The starting design is a helical minibinder of 65 residues that lays its long third helix across the regulatory protein RecX from Bacteroidales, with its second helix supporting one end of the interface. All structures and changes in binding described here are computed by a model that judges predicted interfaces, and none is measured.

The target sequence, possibly a single domain of the protein: MFRKQPLSKEKALSRLAALCAKAEYCTGDMEDKMRRWGLDAEAIRENIDYLVGHQYIDNVRYCKAFVNDKIACNHWGRRKIEQALWMKHIPESVSAPVLDAVPQEVYVRVLRPLLDAKRPTIKAESDYERQMKLIKFALGRGFDLDEIKLCL

The starting binder: MKEELKEIVEKAESVEVGLDEIFEILKKRYKESGLDYSDEYIRQQAIPLYFKFSLQLRVAKYLNQ

At one end, the binder's Val15, Glu16 and Leu19 from the second helix join Ile47 and Phe51 from the third around the target's Trp86. Nearby, binder Glu40 and Gln44 meet target His89, and Glu40 forms a salt bridge with target Arg35. Further along the third helix, Leu55, Arg58, Val59, Tyr62 and Leu63 cover a target surface that includes Arg79, Met132, Ile135, Lys136, Leu139 and Leu145.

The first substitution in the binder is Q44E. Gln44 lies against target Met87 and His89 and hydrogen bonds to the histidine. This design is predicted to bind far better and becomes the best design so far. Glu44 still touches His89 but gives up the hydrogen bond and the Met87 contact, while binder Arg58 comes away from target Leu139. These losses do not explain the gain, though an added negative charge may suit a site with several basic residues.

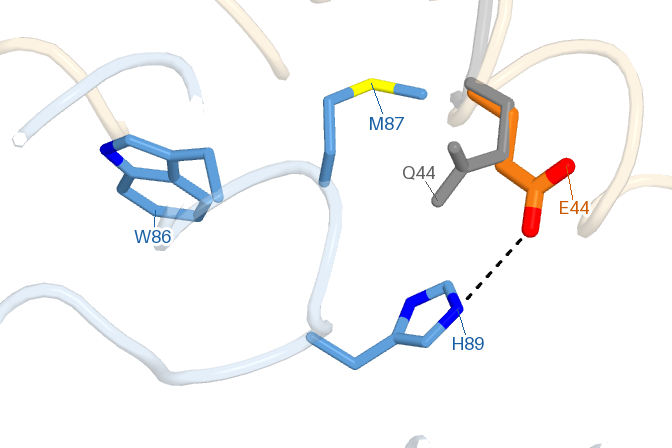
Q44E is shown with the old side chain in gray, the new one in orange, and target Trp86, Met87 and His89 in blue. Dashes in these pictures mark polar contacts in a single prediction; the text counts only contacts that most of the models share.

With Glu44 carried forward, the next design tries E16H. Glu16 rests on target Trp86 and hydrogen bonds through its backbone to target Glu92, which puts two negative charges close together. The design ranks far lower. No reliable placement emerges for the binder, so there are no new contacts to read, but a rigid ring may fit poorly where a flexible chain lay against the tryptophan.

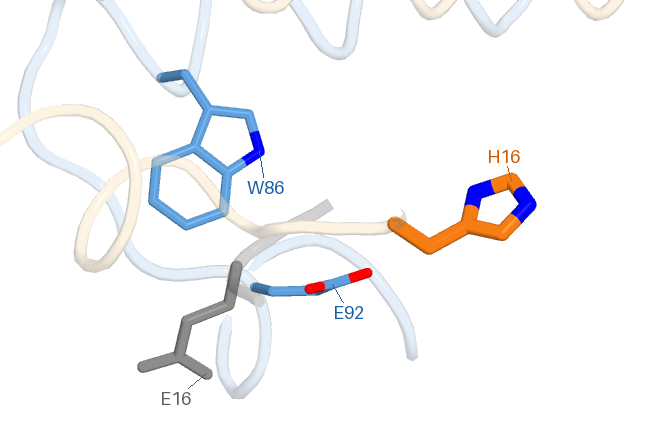
E16H is overlaid on the earlier pose, beside target Trp86 and Glu92.

At the other end of the interface, Y62L replaces a tyrosine that sits against target Met132, Ile135 and Leu145. The predicted effect is strongly negative, and the binding mode becomes uncertain. Leucine is hydrophobic like this patch, but it probably lacks the reach and broad face needed to span it.

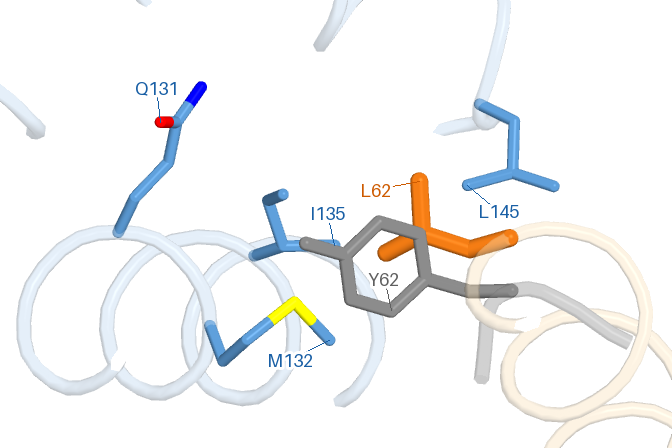
Y62L is shown with target Gln131, Met132, Ile135 and Leu145.

V15R puts arginine in place of a valine that contacts target Trp86. By the score this design is far inferior, and the model cannot place it with confidence. A long, charged side chain is likely hard to accommodate where a compact, nonpolar one meets the indole ring.

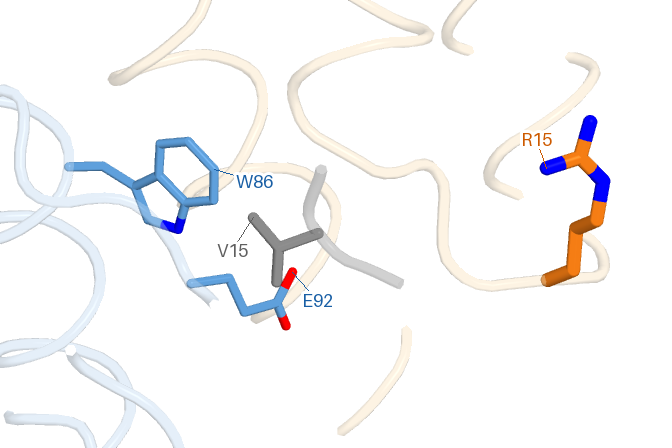
V15R is superimposed on the earlier pose, near target Trp86 and Glu92.

I47V removes one carbon from the isoleucine lying on target Trp86 and Met87. The design is predicted to bind much worse. Val47 keeps both partners, while binder Arg43 gains a contact with Trp86 and binder Glu44 loses its contact with target His89. Looser packing is a plausible cause, although these small shifts do not account for so large a drop.

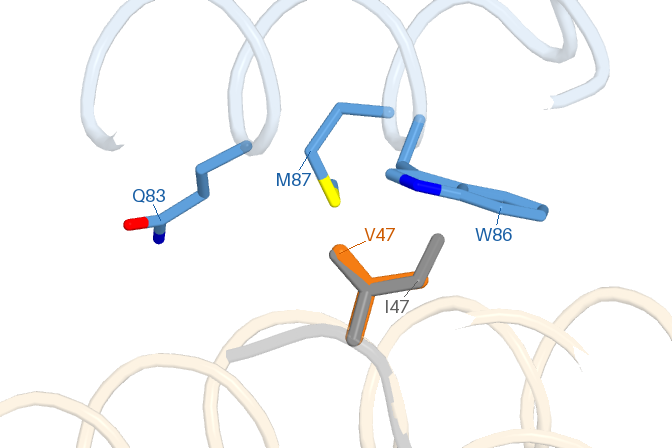
I47V appears alongside target Gln83, Trp86 and Met87.

E16R reverses the charge of the glutamate that leans on target Trp86 and neighbors target Glu92. It ranks far below the best design so far, with no dependable pose. Charge alone would favor arginine next to Glu92, so the result suggests that size and shape matter more here.

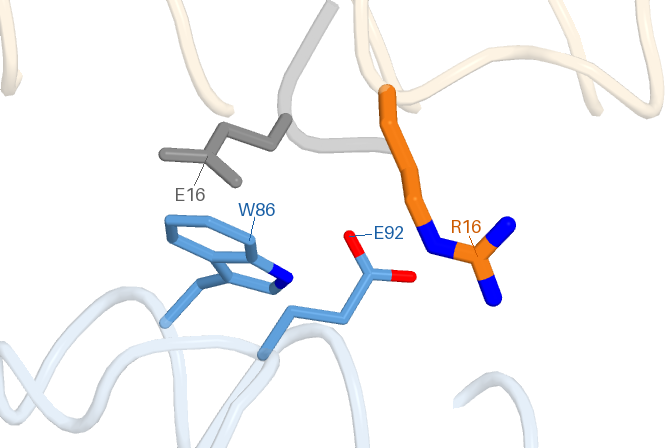
E16R is laid onto the earlier pose, with target Trp86 and Glu92.

In R58K, lysine replaces an arginine that touches target Arg79 despite their shared positive charge. The predicted effect is large and negative, and the complex is no longer well defined. Lysine keeps the repulsion and may lose the compensating packing that a flat guanidinium group can offer another arginine.

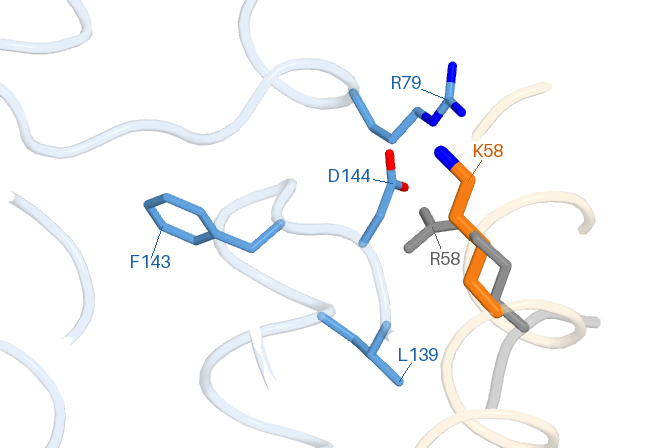
R58K is overlaid on the earlier pose, among target Arg79, Leu139, Phe143 and Asp144.

E16Q turns the glutamate beside target Trp86 and Glu92 into its amide. The design ranks about the same, and Glu16 stays. Gln16 preserves both the tryptophan contact and the backbone hydrogen bond to Glu92. Removing the like charge brings no clear benefit, which suggests that the repulsion costs little and that the shape these two side chains share is what counts.

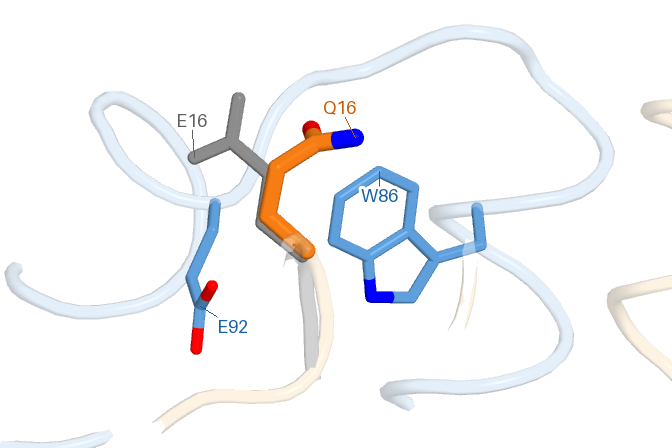
E16Q is shown next to target Trp86 and Glu92.

F51L changes the middle of the third helix, where Phe51 lies across target Glu82, Gln83 and Trp86. This design is predicted to bind far worse, and its position on the target is unresolved. The smaller, branched leucine probably cannot reproduce the packing of a flat aromatic ring beside the tryptophan.

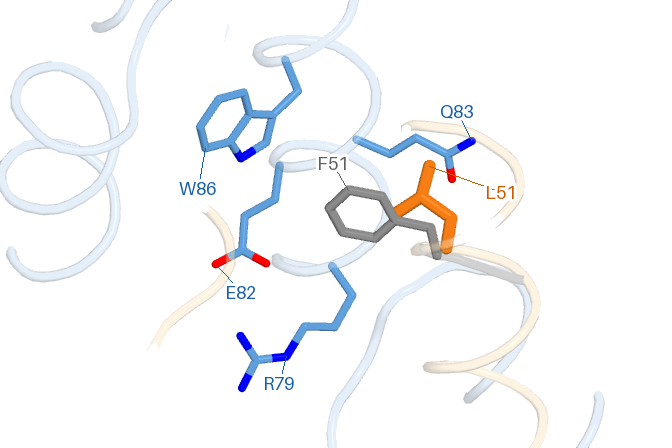
F51L is superimposed on the earlier pose, with target Arg79, Glu82, Gln83 and Trp86.

F51Y adds a hydroxyl to that same ring, which meets target Glu82, Gln83 and Trp86. The result is much inferior by the score, again without a trustworthy pose. The hydroxyl may crowd the site or be buried without a partner. Taken with the leucine result, this points to a close fit around phenylalanine itself.

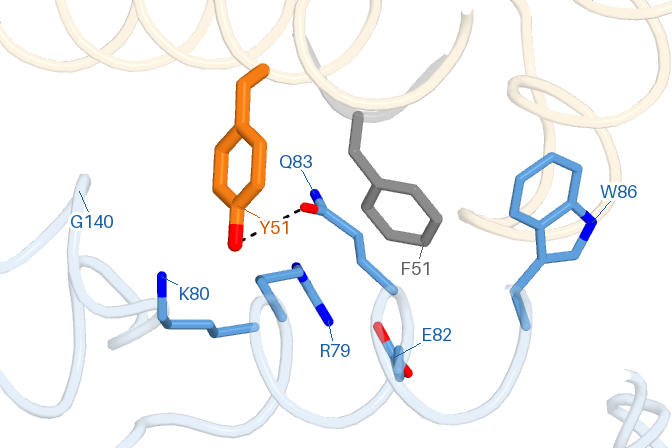
F51Y is drawn with target Arg79, Lys80, Glu82, Gln83, Trp86 and Gly140.

P48A replaces a proline within the third helix that only grazes target Gln83. The design ranks higher and becomes the best design so far, carrying Glu44 and Ala48. Alanine makes just as little contact with Gln83, but its neighbors adjust. Binder Glu40 now hydrogen bonds to target His89, and binder Arg43 touches that histidine and hydrogen bonds to the backbone of target Trp86, while Glu44 leaves His89. Proline lacks the amide hydrogen that a regular helix needs, so alanine probably helps by letting this stretch settle against the target.

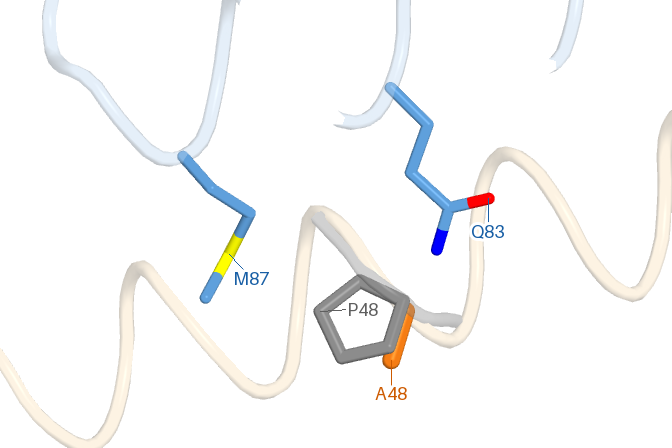
P48A is shown near target Gln83 and Met87.

On this background, R58M replaces the arginine, which now contacts both Arg79 and Leu139 of the target. The predicted effect is negative. The binder adopts a different pose, with Met58 against target Val106 and Arg109. Removing the positive charge is apparently not enough, and a nonpolar side chain may favor another surface, though the shift makes a local explanation uncertain.

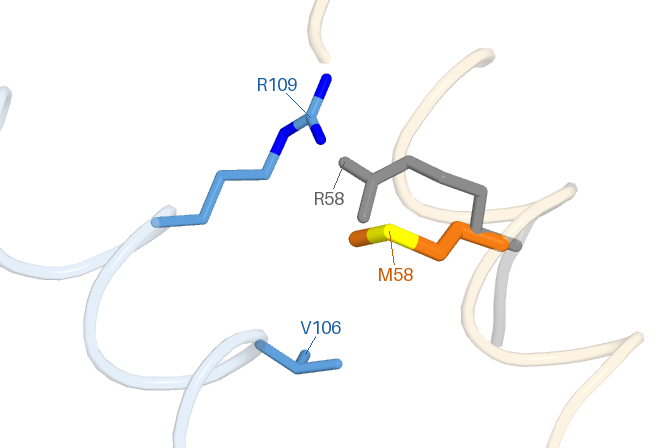
R58M is shown by target Val106 and Arg109, with the old binder laid onto the new pose.

E16H is now tried with Ala48 present, where Glu16 still contacts target Trp86 and bonds through its backbone to target Glu92. The design is predicted to bind much worse and has no convincing placement. The change in the third helix does not seem to make room for histidine in the second.

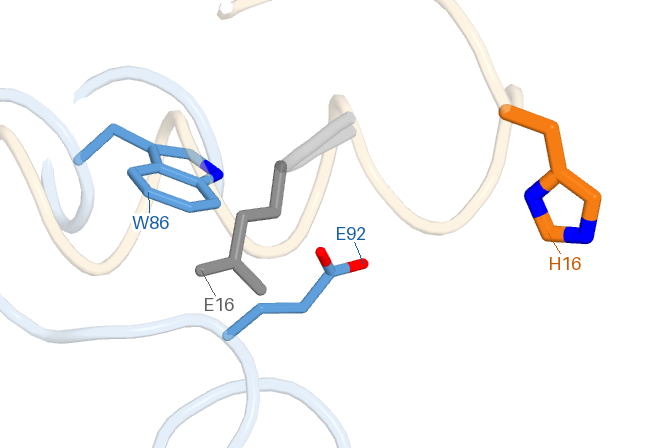
E16H is overlaid on the earlier design's pose, next to target Trp86 and Glu92.

S14H alters a loop serine just before the second helix, in only glancing contact with target Glu92. It ranks far lower, and the model is unsure where the binder sits. So slight a contact does not explain the loss. Serine often caps the start of a helix, and histidine might disturb the segment that presents binder Val15 and Glu16.

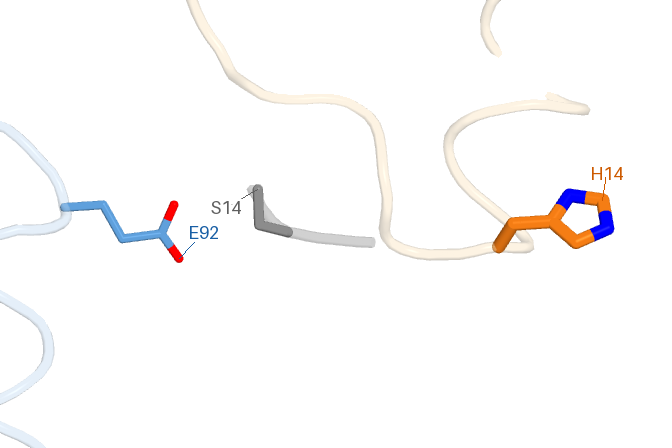
S14H is laid onto the earlier pose, beside target Glu92.

I47Y puts an aromatic ring in place of the isoleucine resting on target Trp86 and Met87. By the score the design is far inferior, with no well-supported pose. Tyrosine is probably too bulky, and since valine also fares badly, the space appears closely matched to isoleucine.

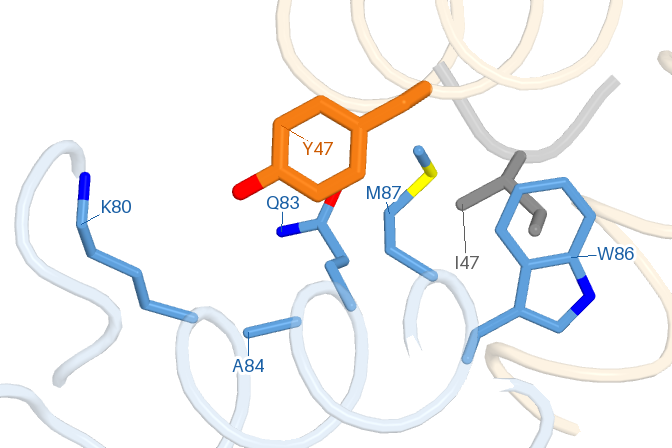
I47Y appears with target Lys80, Gln83, Ala84, Trp86 and Met87.

R58Q gives glutamine to the position where arginine meets target Arg79 and Leu139. This design is predicted to bind better, and Gln58 joins Glu44 and Ala48 in the best design so far. Glutamine keeps both contacts without the like charge, and binder Tyr62 gains a hydrogen bond to target Gln131. A neutral but polar side chain seems to suit the neighborhood of Arg79, which would explain why neither charged lysine nor nonpolar methionine helps.

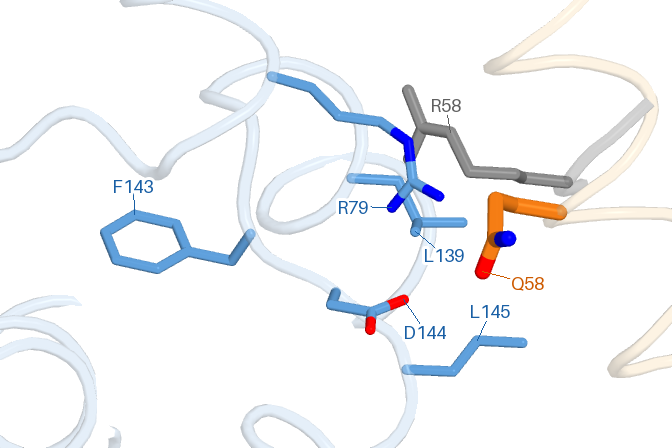
R58Q is shown among target Arg79, Leu139, Phe143, Asp144 and Leu145.

With Gln58 in place, E16H again replaces the glutamate that contacts target Trp86 and Glu92. The predicted effect is strongly negative, and the binder cannot be placed reliably. The same outcome on each background suggests a problem local to this position.

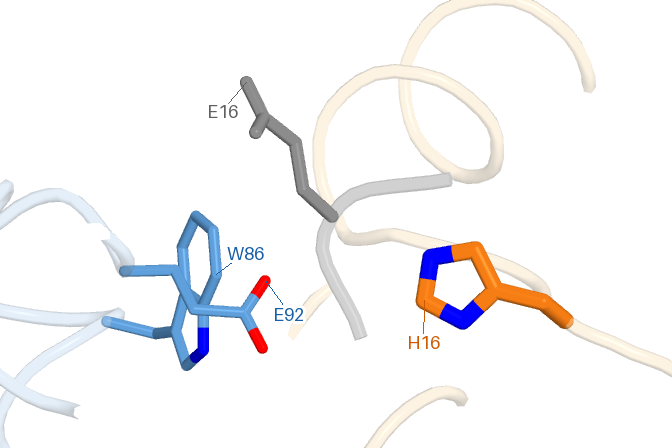
E16H is superimposed on the earlier pose, alongside target Trp86 and Glu92.

The best design overall combines Q44E, P48A and R58Q. It is predicted to bind far better than the starting design, and its interface is modelled with confidence.

Its sequence is: MKEELKEIVEKAESVEVGLDEIFEILKKRYKESGLDYSDEYIREQAIALYFKFSLQLQVAKYLNQ

In this model the cluster around target Trp86 is intact, and binder Glu44 rests on target Met87. Target Arg79 now meets binder Phe51 and Gln58 and hydrogen bonds to binder Ser54. Toward the binder's C terminus, Lys61 touches target Leu145 and Gln65 hydrogen bonds to target Lys149.

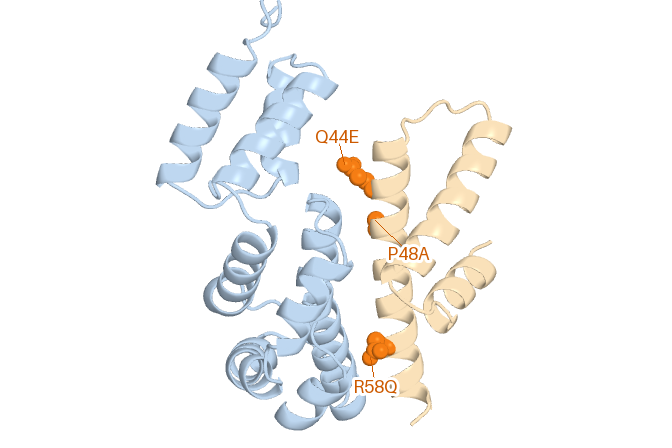
The whole final complex is shown with the target in pale blue, the binder in pale orange, and the side chains changed by Q44E, P48A and R58Q as orange spheres.

The predictions favor a binder that fits two largely hydrophobic patches on RecX closely. Around target Trp86 and Met87, that means a compact valine at binder position 15, glutamate or glutamine at 16, isoleucine at 47 and phenylalanine at 51. Over target Met132, Ile135 and Leu145, it means the long aromatic side chain of Tyr62. The predicted gains come from positions beside these anchors: an acidic residue at 44, helix-friendly alanine in place of proline at 48, and a neutral amide at 58 facing target Arg79. The predictions disfavor shrinking or enlarging the side chains at 47 and 51, leucine at 62, arginine at 15 or 16, histidine at 14 or 16, and lysine or methionine at 58.